Design review: a minibinder for Kocuria ClpS

The target was the ATP-dependent Clp protease adapter ClpS from an unclassified Kocuria.

Target sequence: MVSQSAQNLPVASESAAETSPESAPSSDVGLLERPTEDTPWRVIVWNDPVNLMSYVTYVFRAHFHYSESKARSLMMAVHQDGKAVVFTGGREEAERHTSAMHGYGLWATFDKDGG

Starting binder, 77 residues: MTEEEIDRIIGLLRERGEDDPEIIADMREFLREMREQGDILSAEELEELVRLEPPEMMRQIRPILLRGMRERARAAQ

Here is the predicted structure of the unmutated complex.
């Protein structure tokens, strides 16, 4: 008797019946570990001609601890696109980061990411 | 301020590890803007200023940048 079918097909039939509280989805609820659908407060830094590009890069490294390459990429987006999203996360964190950017002398806002 | 003095200040940035061409060009533009404003800071003062920690450096040059923006906006009218 070959049990290969159990190894190859556990997905099809059982998944179709998960309307009951079988808990497989609940147990697989790594969802408890990743409530990602409630993020998207964004911190946006806007281009401001009174800040040198090297300074903007420095702030992103010093405050967010980003790598040099990430900090430069964000700075280039600020310079070339007029703005960059430099942080996403919870509202309180976004507000604190925005205040920190103001303390560095950068122009920054935070908002809810609608898309 | 002469182009040789500008090159010397750029060299100080490179000694600190700044090799990004866009950042270097941005600094050159600032230094030339400062020259157009009548060299508000001397080359020696600028050399010392670029050795400061970046937030302190920016606190000192930001008023110069603002003045330049206002003067250019006014001249463009």
């Amino acid at each position: 008797m070959v049990s290969q079918s159990a190894q190859n097909l556990p997905v099809a039939s059982e998944s179709a019946a998960e309307t009951s509280p079988e808990s497989a989805p609940s147990s697989d609820v790594g969802l408890l570990e990743r409530p990602t659908e409630d993020t998207p407060w964004r911190v946006i830094v806007w281009n401001d001609p009174v800040n040198l590009m090297s300074y903007v890069t420095y702030v992103f490294r010093a405050h967010f601890h980003y790598s040099e390459s990430k900090a430069r990429s964000l700075m280039m987006a600020v310079h070339q696109d007029g703005k960059a999203v430099v942080f996403t996360g919870g509202r309180e964190e976004a507000e604190r980061h925005t205040s920190a950017m103001h303390g560095y002398g950068l122009w920054a806002t935070f908002d809810k990411d609608g898309g | 301020m002469t182009e040789e003095e500008i090159d010397r200040i750029i060299g100080l940035l490179r000694e600190r590890g700044e090799d990004d061409p866009e950042i270097i060009a941005d600094m050159r533009e600032f230094l030339r803007e400062m020259r157009e404003q009548g060299d508000i800071l001397s080359a020696e003062e600028l050399e010392e200023l670029v050795r400061l920690e970046p937030p302190e450096m920016m606190r000192q040059i930001r008023p110069i940048l603002l003045r330049g923006m206002r003067e250019r906006a006014r001249a463009a009218q």

All structures and outcomes here were computed, so every effect on binding is a prediction and none was measured.

The first candidate carried E18→D, I23→V and R62→P, and it scored far below the starting design, which remained the baseline. The model could not place it on the target with confidence. Binder I23, in helix 2, had rested against target M53, S54 and M75. Binder R62, in helix 4, had lain on target V50 and hydrogen-bonded to N51. Proline cannot make that bond and tends to disrupt helices, making it a likely culprit, although the three edits were not separated.

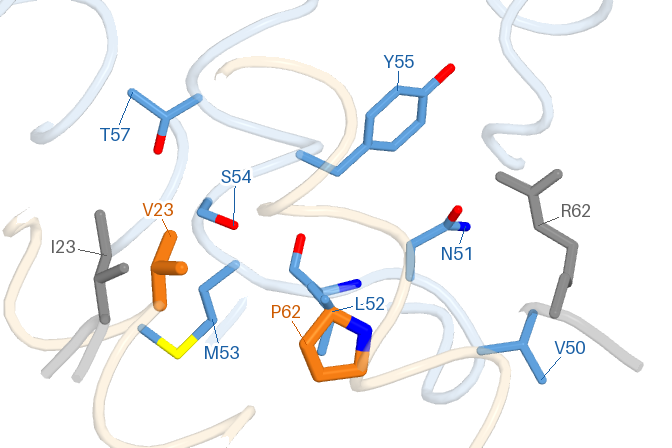
R62→P and I23→V overlaid on the baseline pose near target V50, N51, M53 and S54, with old side chains gray, new ones orange and target residues blue. Each close-up shows one of several predicted models, with close polar atoms joined by dashes; the text counts only contacts that most of the models share.

Next came I23→W, M58→W and I61→Q, which together scored far below the baseline. No reliable pose emerged. Binder M58 had fitted against target N51, L52 and Y55, while I61 only grazed L52. Two rigid tryptophans may have crowded the interface, and glutamine put a polar group beside a hydrophobic target residue.

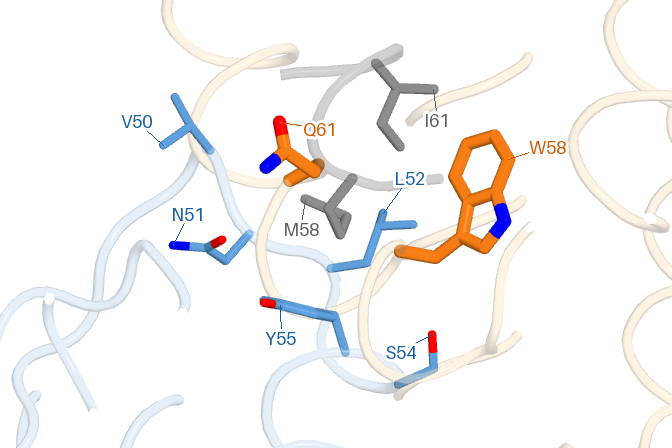
M58→W and I61→Q overlaid near target N51, L52 and Y55.

With I23→F, D26→Q and P54→A, the candidate scored below the baseline. Binder D26 had touched target M53 and hydrogen-bonded to its backbone, and binder P54 had sat against the rings of target Y55 and Y58. The candidate adopted a different pose in which none of the three edited residues held a steady contact. Which edit moved it was unclear.

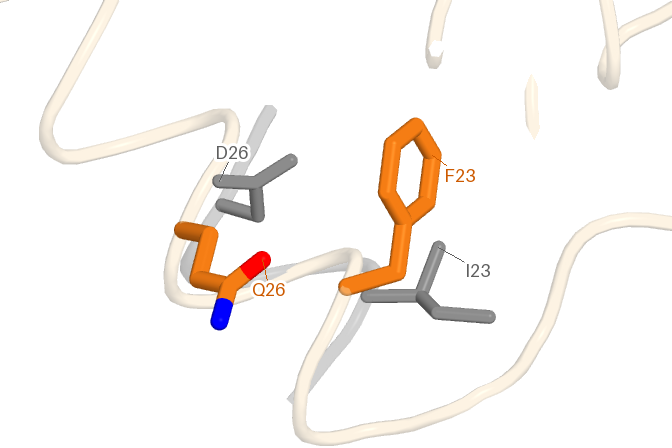
I23→F and D26→Q, with the old binder overlaid on the new pose and no target residue close enough to draw.

The single edit I61→L scored far below the baseline. Binder I61, in helix 4, had only brushed target L52, yet the leucine version had no dependable pose. So marginal a contact did not explain the result.

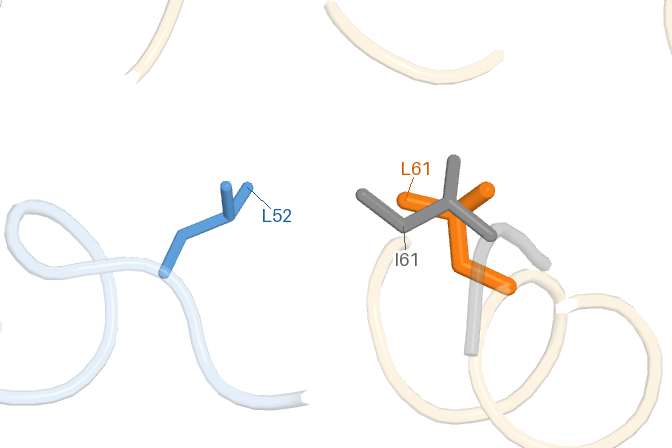
I61→L beside target L52.

D26→Q was then tried alone and also came in far below the baseline. The aspartate in helix 2 had bonded to the backbone of target M53, and with glutamine the placement became uncertain. Glutamine can also form hydrogen bonds, but it is longer and uncharged, and may not have suited these surroundings.

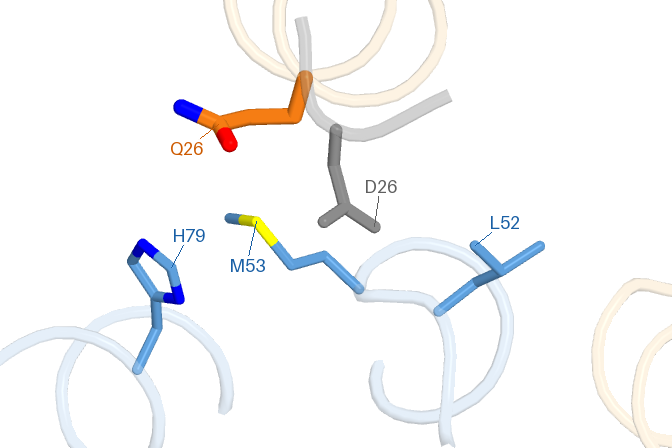
D26→Q overlaid near target L52, M53 and H79.

A candidate combining R32→E, L46→F and E48→R scored far below the baseline. None of these binder residues, in helices 2 and 3, had been in steady contact with the target, yet confidence in the pose vanished. Two charge reversals and a bulkier side chain may have disturbed the binder's own fold.

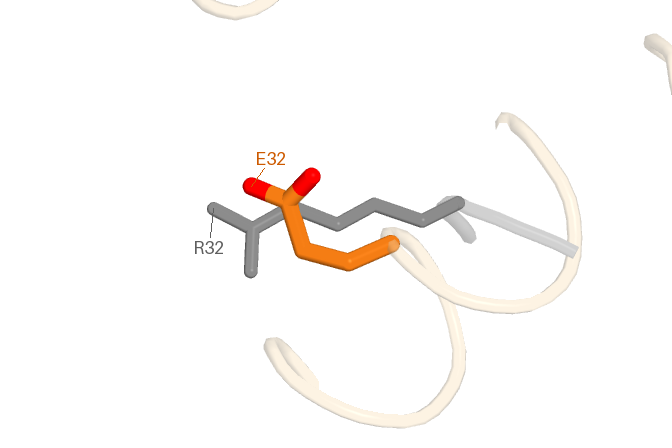
R32→E in overlay, with no target residue close enough to draw.

R62→E on its own put the score far below the baseline. The binder's arginine had laid its long chain on target V50 and hydrogen-bonded to N51, whereas the glutamate version found no convincing pose. Glutamate is shorter, oppositely charged and unable to donate hydrogen bonds, so the result suggested that this site depended on arginine's reach or its donor groups.

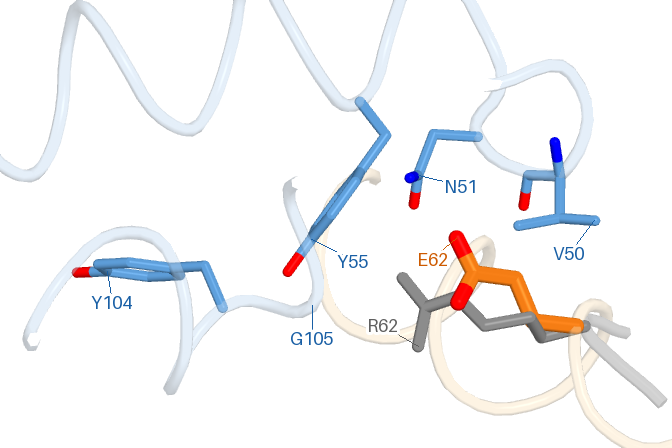
R62→E overlaid near target V50, N51, Y104 and G105.

The edits D39→G, E53→M and R67→E gave a candidate that scored far below the baseline and could not be placed reliably. The first two sat in binder loops and the third in helix 4. None had made a steady target contact, so the interface offered no explanation.

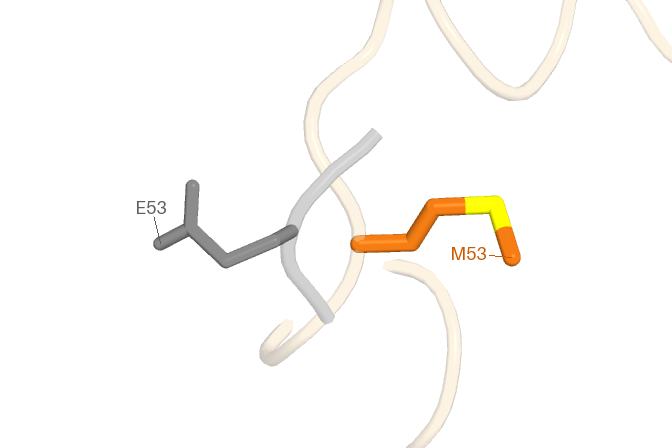
E53→M in overlay, with no target residue close enough to draw.

Combining D26→L, F30→L and P54→A left the score far below the baseline. Leucine at binder position 26 could not keep a side-chain hydrogen bond to the backbone of target M53. The other two edits reduced the surface available to target L52, which F30 had covered, and to Y55 and Y58, which P54 had met. Any of these could have contributed to the lack of a settled pose.

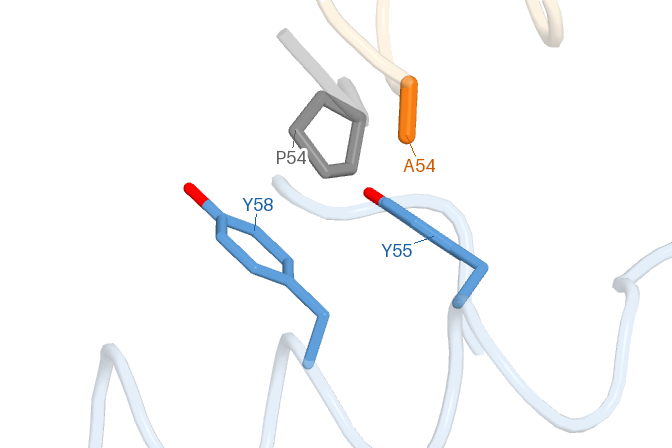
P54→A overlaid near target Y55 and Y58.

D26→Q, M27→W and F30→R, all in helix 2, together scored above the baseline and were carried forward. Binder Q26 kept the bond to the backbone of target M53 and now touched L52 as well as M53. W27 lay against target L52, as methionine had, and added a hydrogen bond to S54. R30 took over phenylalanine's contact with L52 and bonded to the backbone of target P49. These side chains combine carbon surface with polar groups, which plausibly suited a leucine surrounded by hydrogen-bonding partners. Because D26→Q had scored far below the start when alone, its effect evidently depended on its neighbors.

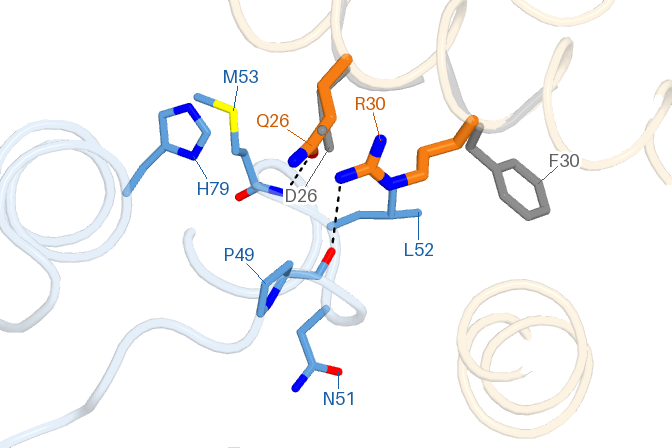
D26→Q and F30→R near target P49, L52 and M53, with the old binder overlaid on the new pose.

On that baseline, I23→H, P54→F and R59→S scored far below it. The pose was no longer trustworthy. Histidine put a polar ring where binder I23 had met target M53, S54 and M75, and phenylalanine replaced a compact proline against target Y55 and Y58. Either might have fitted poorly. Binder R59 had made no steady contact.

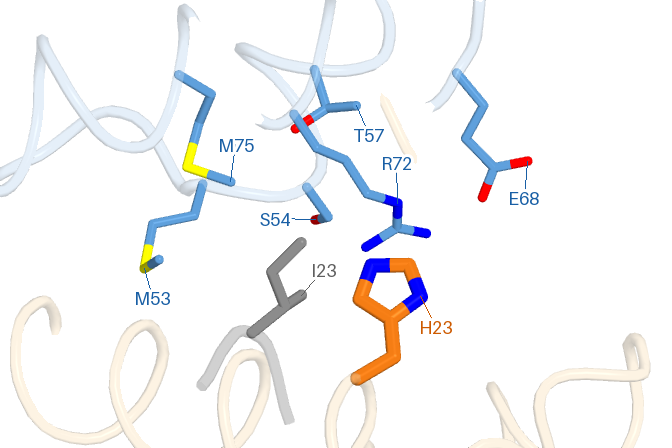
I23→H overlaid near target M53, S54 and M75.

E18→D by itself scored above the baseline and replaced it. This binder loop residue only skimmed target S54, both before and after. Elsewhere, binder D20 gained packing against target R72, while R30 lost its bond to the backbone of P49. The shorter acid may have let the loop settle closer to R72, but its own contacts did not account for the gain.

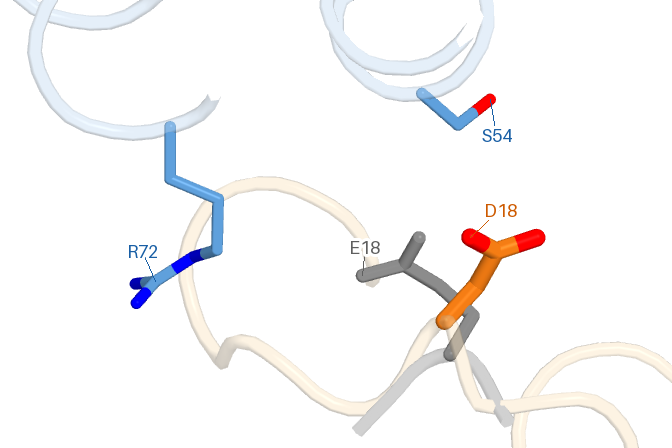
E18→D near target S54 and R72.

The helix 4 edits P55→L, L65→A and L66→F scored far below the baseline, with no credible pose. Binder P55 had nestled against target Y55, Y58 and Y104, L65 against L52, and L66 against V50. All the replacements were nonpolar, which suggested that size and shape mattered along this helix as well as hydrophobicity.

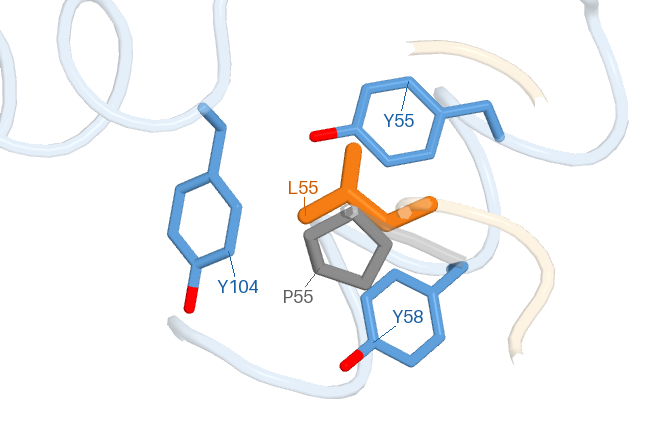
P55→L overlaid near target Y55, Y58 and Y104.

A candidate with D18→N, R62→Y and L66→I likewise fell far below the baseline. It lacked a reliable pose. The edits removed a charge near target S54, replaced the arginine bonded to target N51, and put a beta-branched residue against target V50. Losing R62 was a plausible cause given the earlier glutamate result, but it was not isolated here.

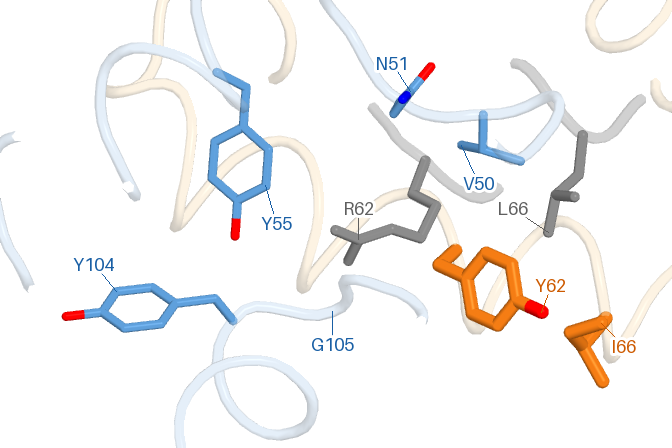
R62→Y and L66→I near target V50, N51 and Y104.

For I23→V, R30→E and L66→Y, the score was far below the baseline. The binder shifted, and V23 met target E68 in place of M53, S54 and M75. Binder R30 had barely reached target P49 and L52, whereas E30 touched L52 and M53 and hydrogen-bonded to S54 and the backbone of M53 and S54. Y66 stayed on target V50. However, binder D20 lost its packing and salt bridge with target R72, and binder E22 left M76 and approached the like-charged target E68. These costs apparently outweighed the new bonds.

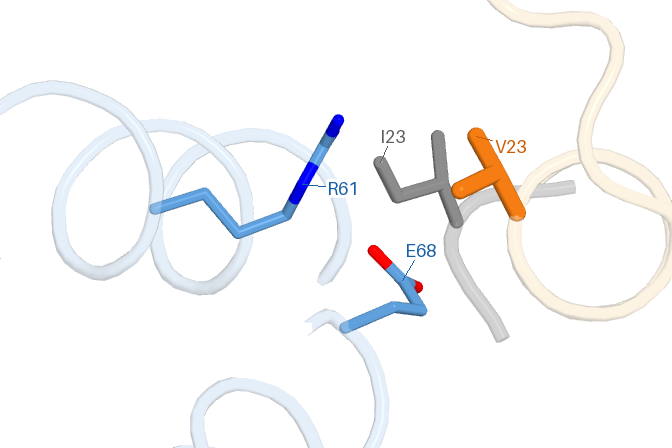
I23→V near target R61 and E68, with the old binder overlaid on the new pose.

R30→Q, R62→N and M69→R together scored far below the baseline. The model gave no firm placement. Asparagine was probably too short to reproduce binder R62's contacts with target V50 and N51, and R69 brought a charge to where methionine had covered the nonpolar target P49 and V50. Binder R30 had had little contact to lose.

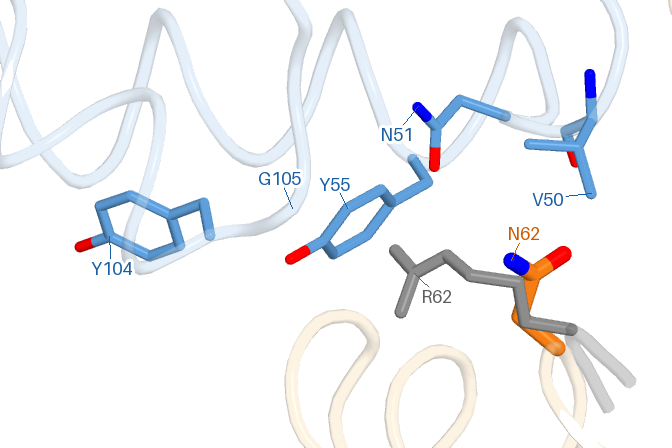
R62→N overlaid near target V50, N51 and Y104.

Alone, W27→Y scored far below the baseline. The binder's tryptophan had both covered target L52 and hydrogen-bonded to S54, and with tyrosine the pose became uncertain. Tyrosine is also aromatic and can donate a hydrogen bond, but its smaller ring and differently placed donor probably could not do both jobs here.

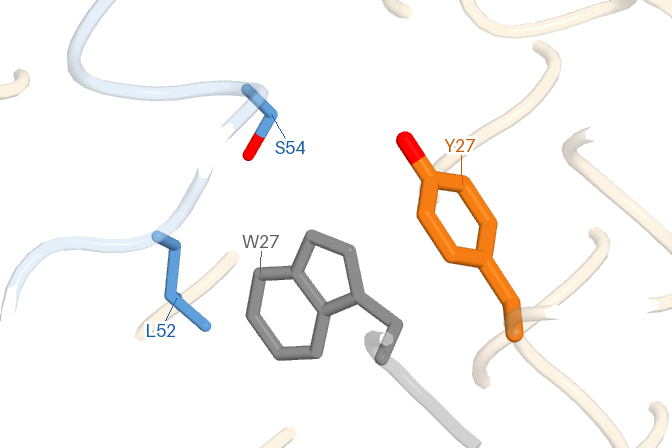
W27→Y overlaid near target L52 and S54.

The lone edit M57→F ended up far below the baseline. Binder M57, in helix 4, had scarcely touched target L52, while phenylalanine packed against it. The added contact did not explain the drop, though a rigid ring may have strained the surrounding fit.

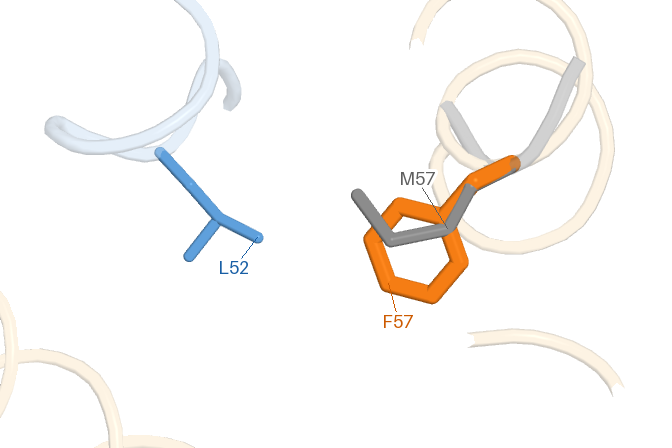
M57→F beside target L52.

I23→S, I61→L and L65→I together scored above the baseline and were kept. The small, polar binder S23 retained contact with target S54 but gave up M53 and M75. L61 lightly touched target L52, where I61 had made no steady contact, and I65 reached V50 in addition to L52. Elsewhere, binder D18 settled on target S54, M58 gained contact with N51, and R62 bonded to the backbone of Y104, while D20 lost its salt bridge to R72. The group may have seated helix 4 more snugly, but no single edit could be credited. I61→L alone had scored far below the starting design, so context again seemed to matter.

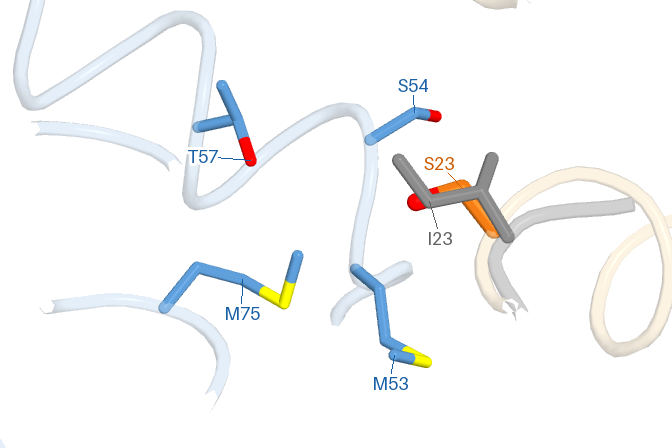
I23→S near target M53, S54, T57 and M75.

That candidate was the best overall, scoring far above the start with a confidently predicted interface. It carried E18→D, I23→S, D26→Q, M27→W, F30→R, I61→L and L65→I.

Final binder: MTEEEIDRIIGLLRERGDDDPESIAQWRERLREMREQGDILSAEELEELVRLEPPEMMRQLRPIILRGMRERARAAQ

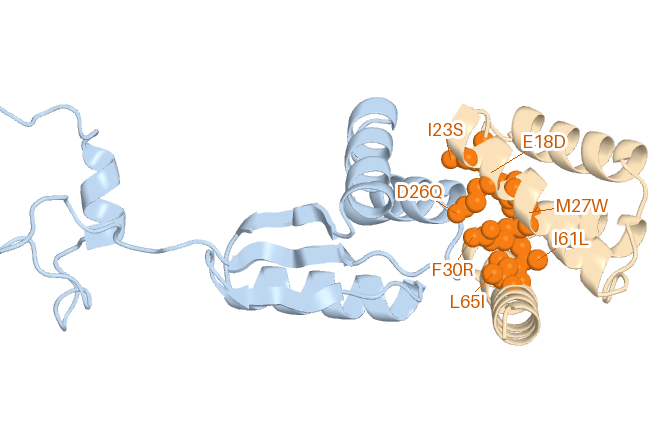
The final complex, with the target pale blue, the binder pale orange and side chains that differ from the start as orange spheres.

The predictions favored a binder that surrounded the target's P49 to Y55 stretch with two helices. In helix 2, they favored tryptophan at 27 to cover target L52 and bond to S54, alongside a polar residue at 26 bonded to the backbone of M53. Serine was accepted at 23, and R30 ended without a steady contact. In helix 4, they favored arginine at 62, reaching target V50, N51, G105 and the backbone of Y104; every candidate that replaced it scored far below its baseline. The compact binder P54 and P55 met target Y55 and Y58, while the aliphatic M58, I65, L66 and M69 covered target P49 to L52. An acidic binder loop faced target R72, with D19 forming the salt bridge and D20 resting alongside, and the shorter aspartate was preferred at 18 near target S54.

The predictions argued against replacing R62 or W27, putting an aromatic ring at binder position 57, or bringing an acid near target E68. Candidates with rings at binder positions 23, 54, 58 or 66 also fared poorly, as did charge changes away from the interface, though these were tested only in combination.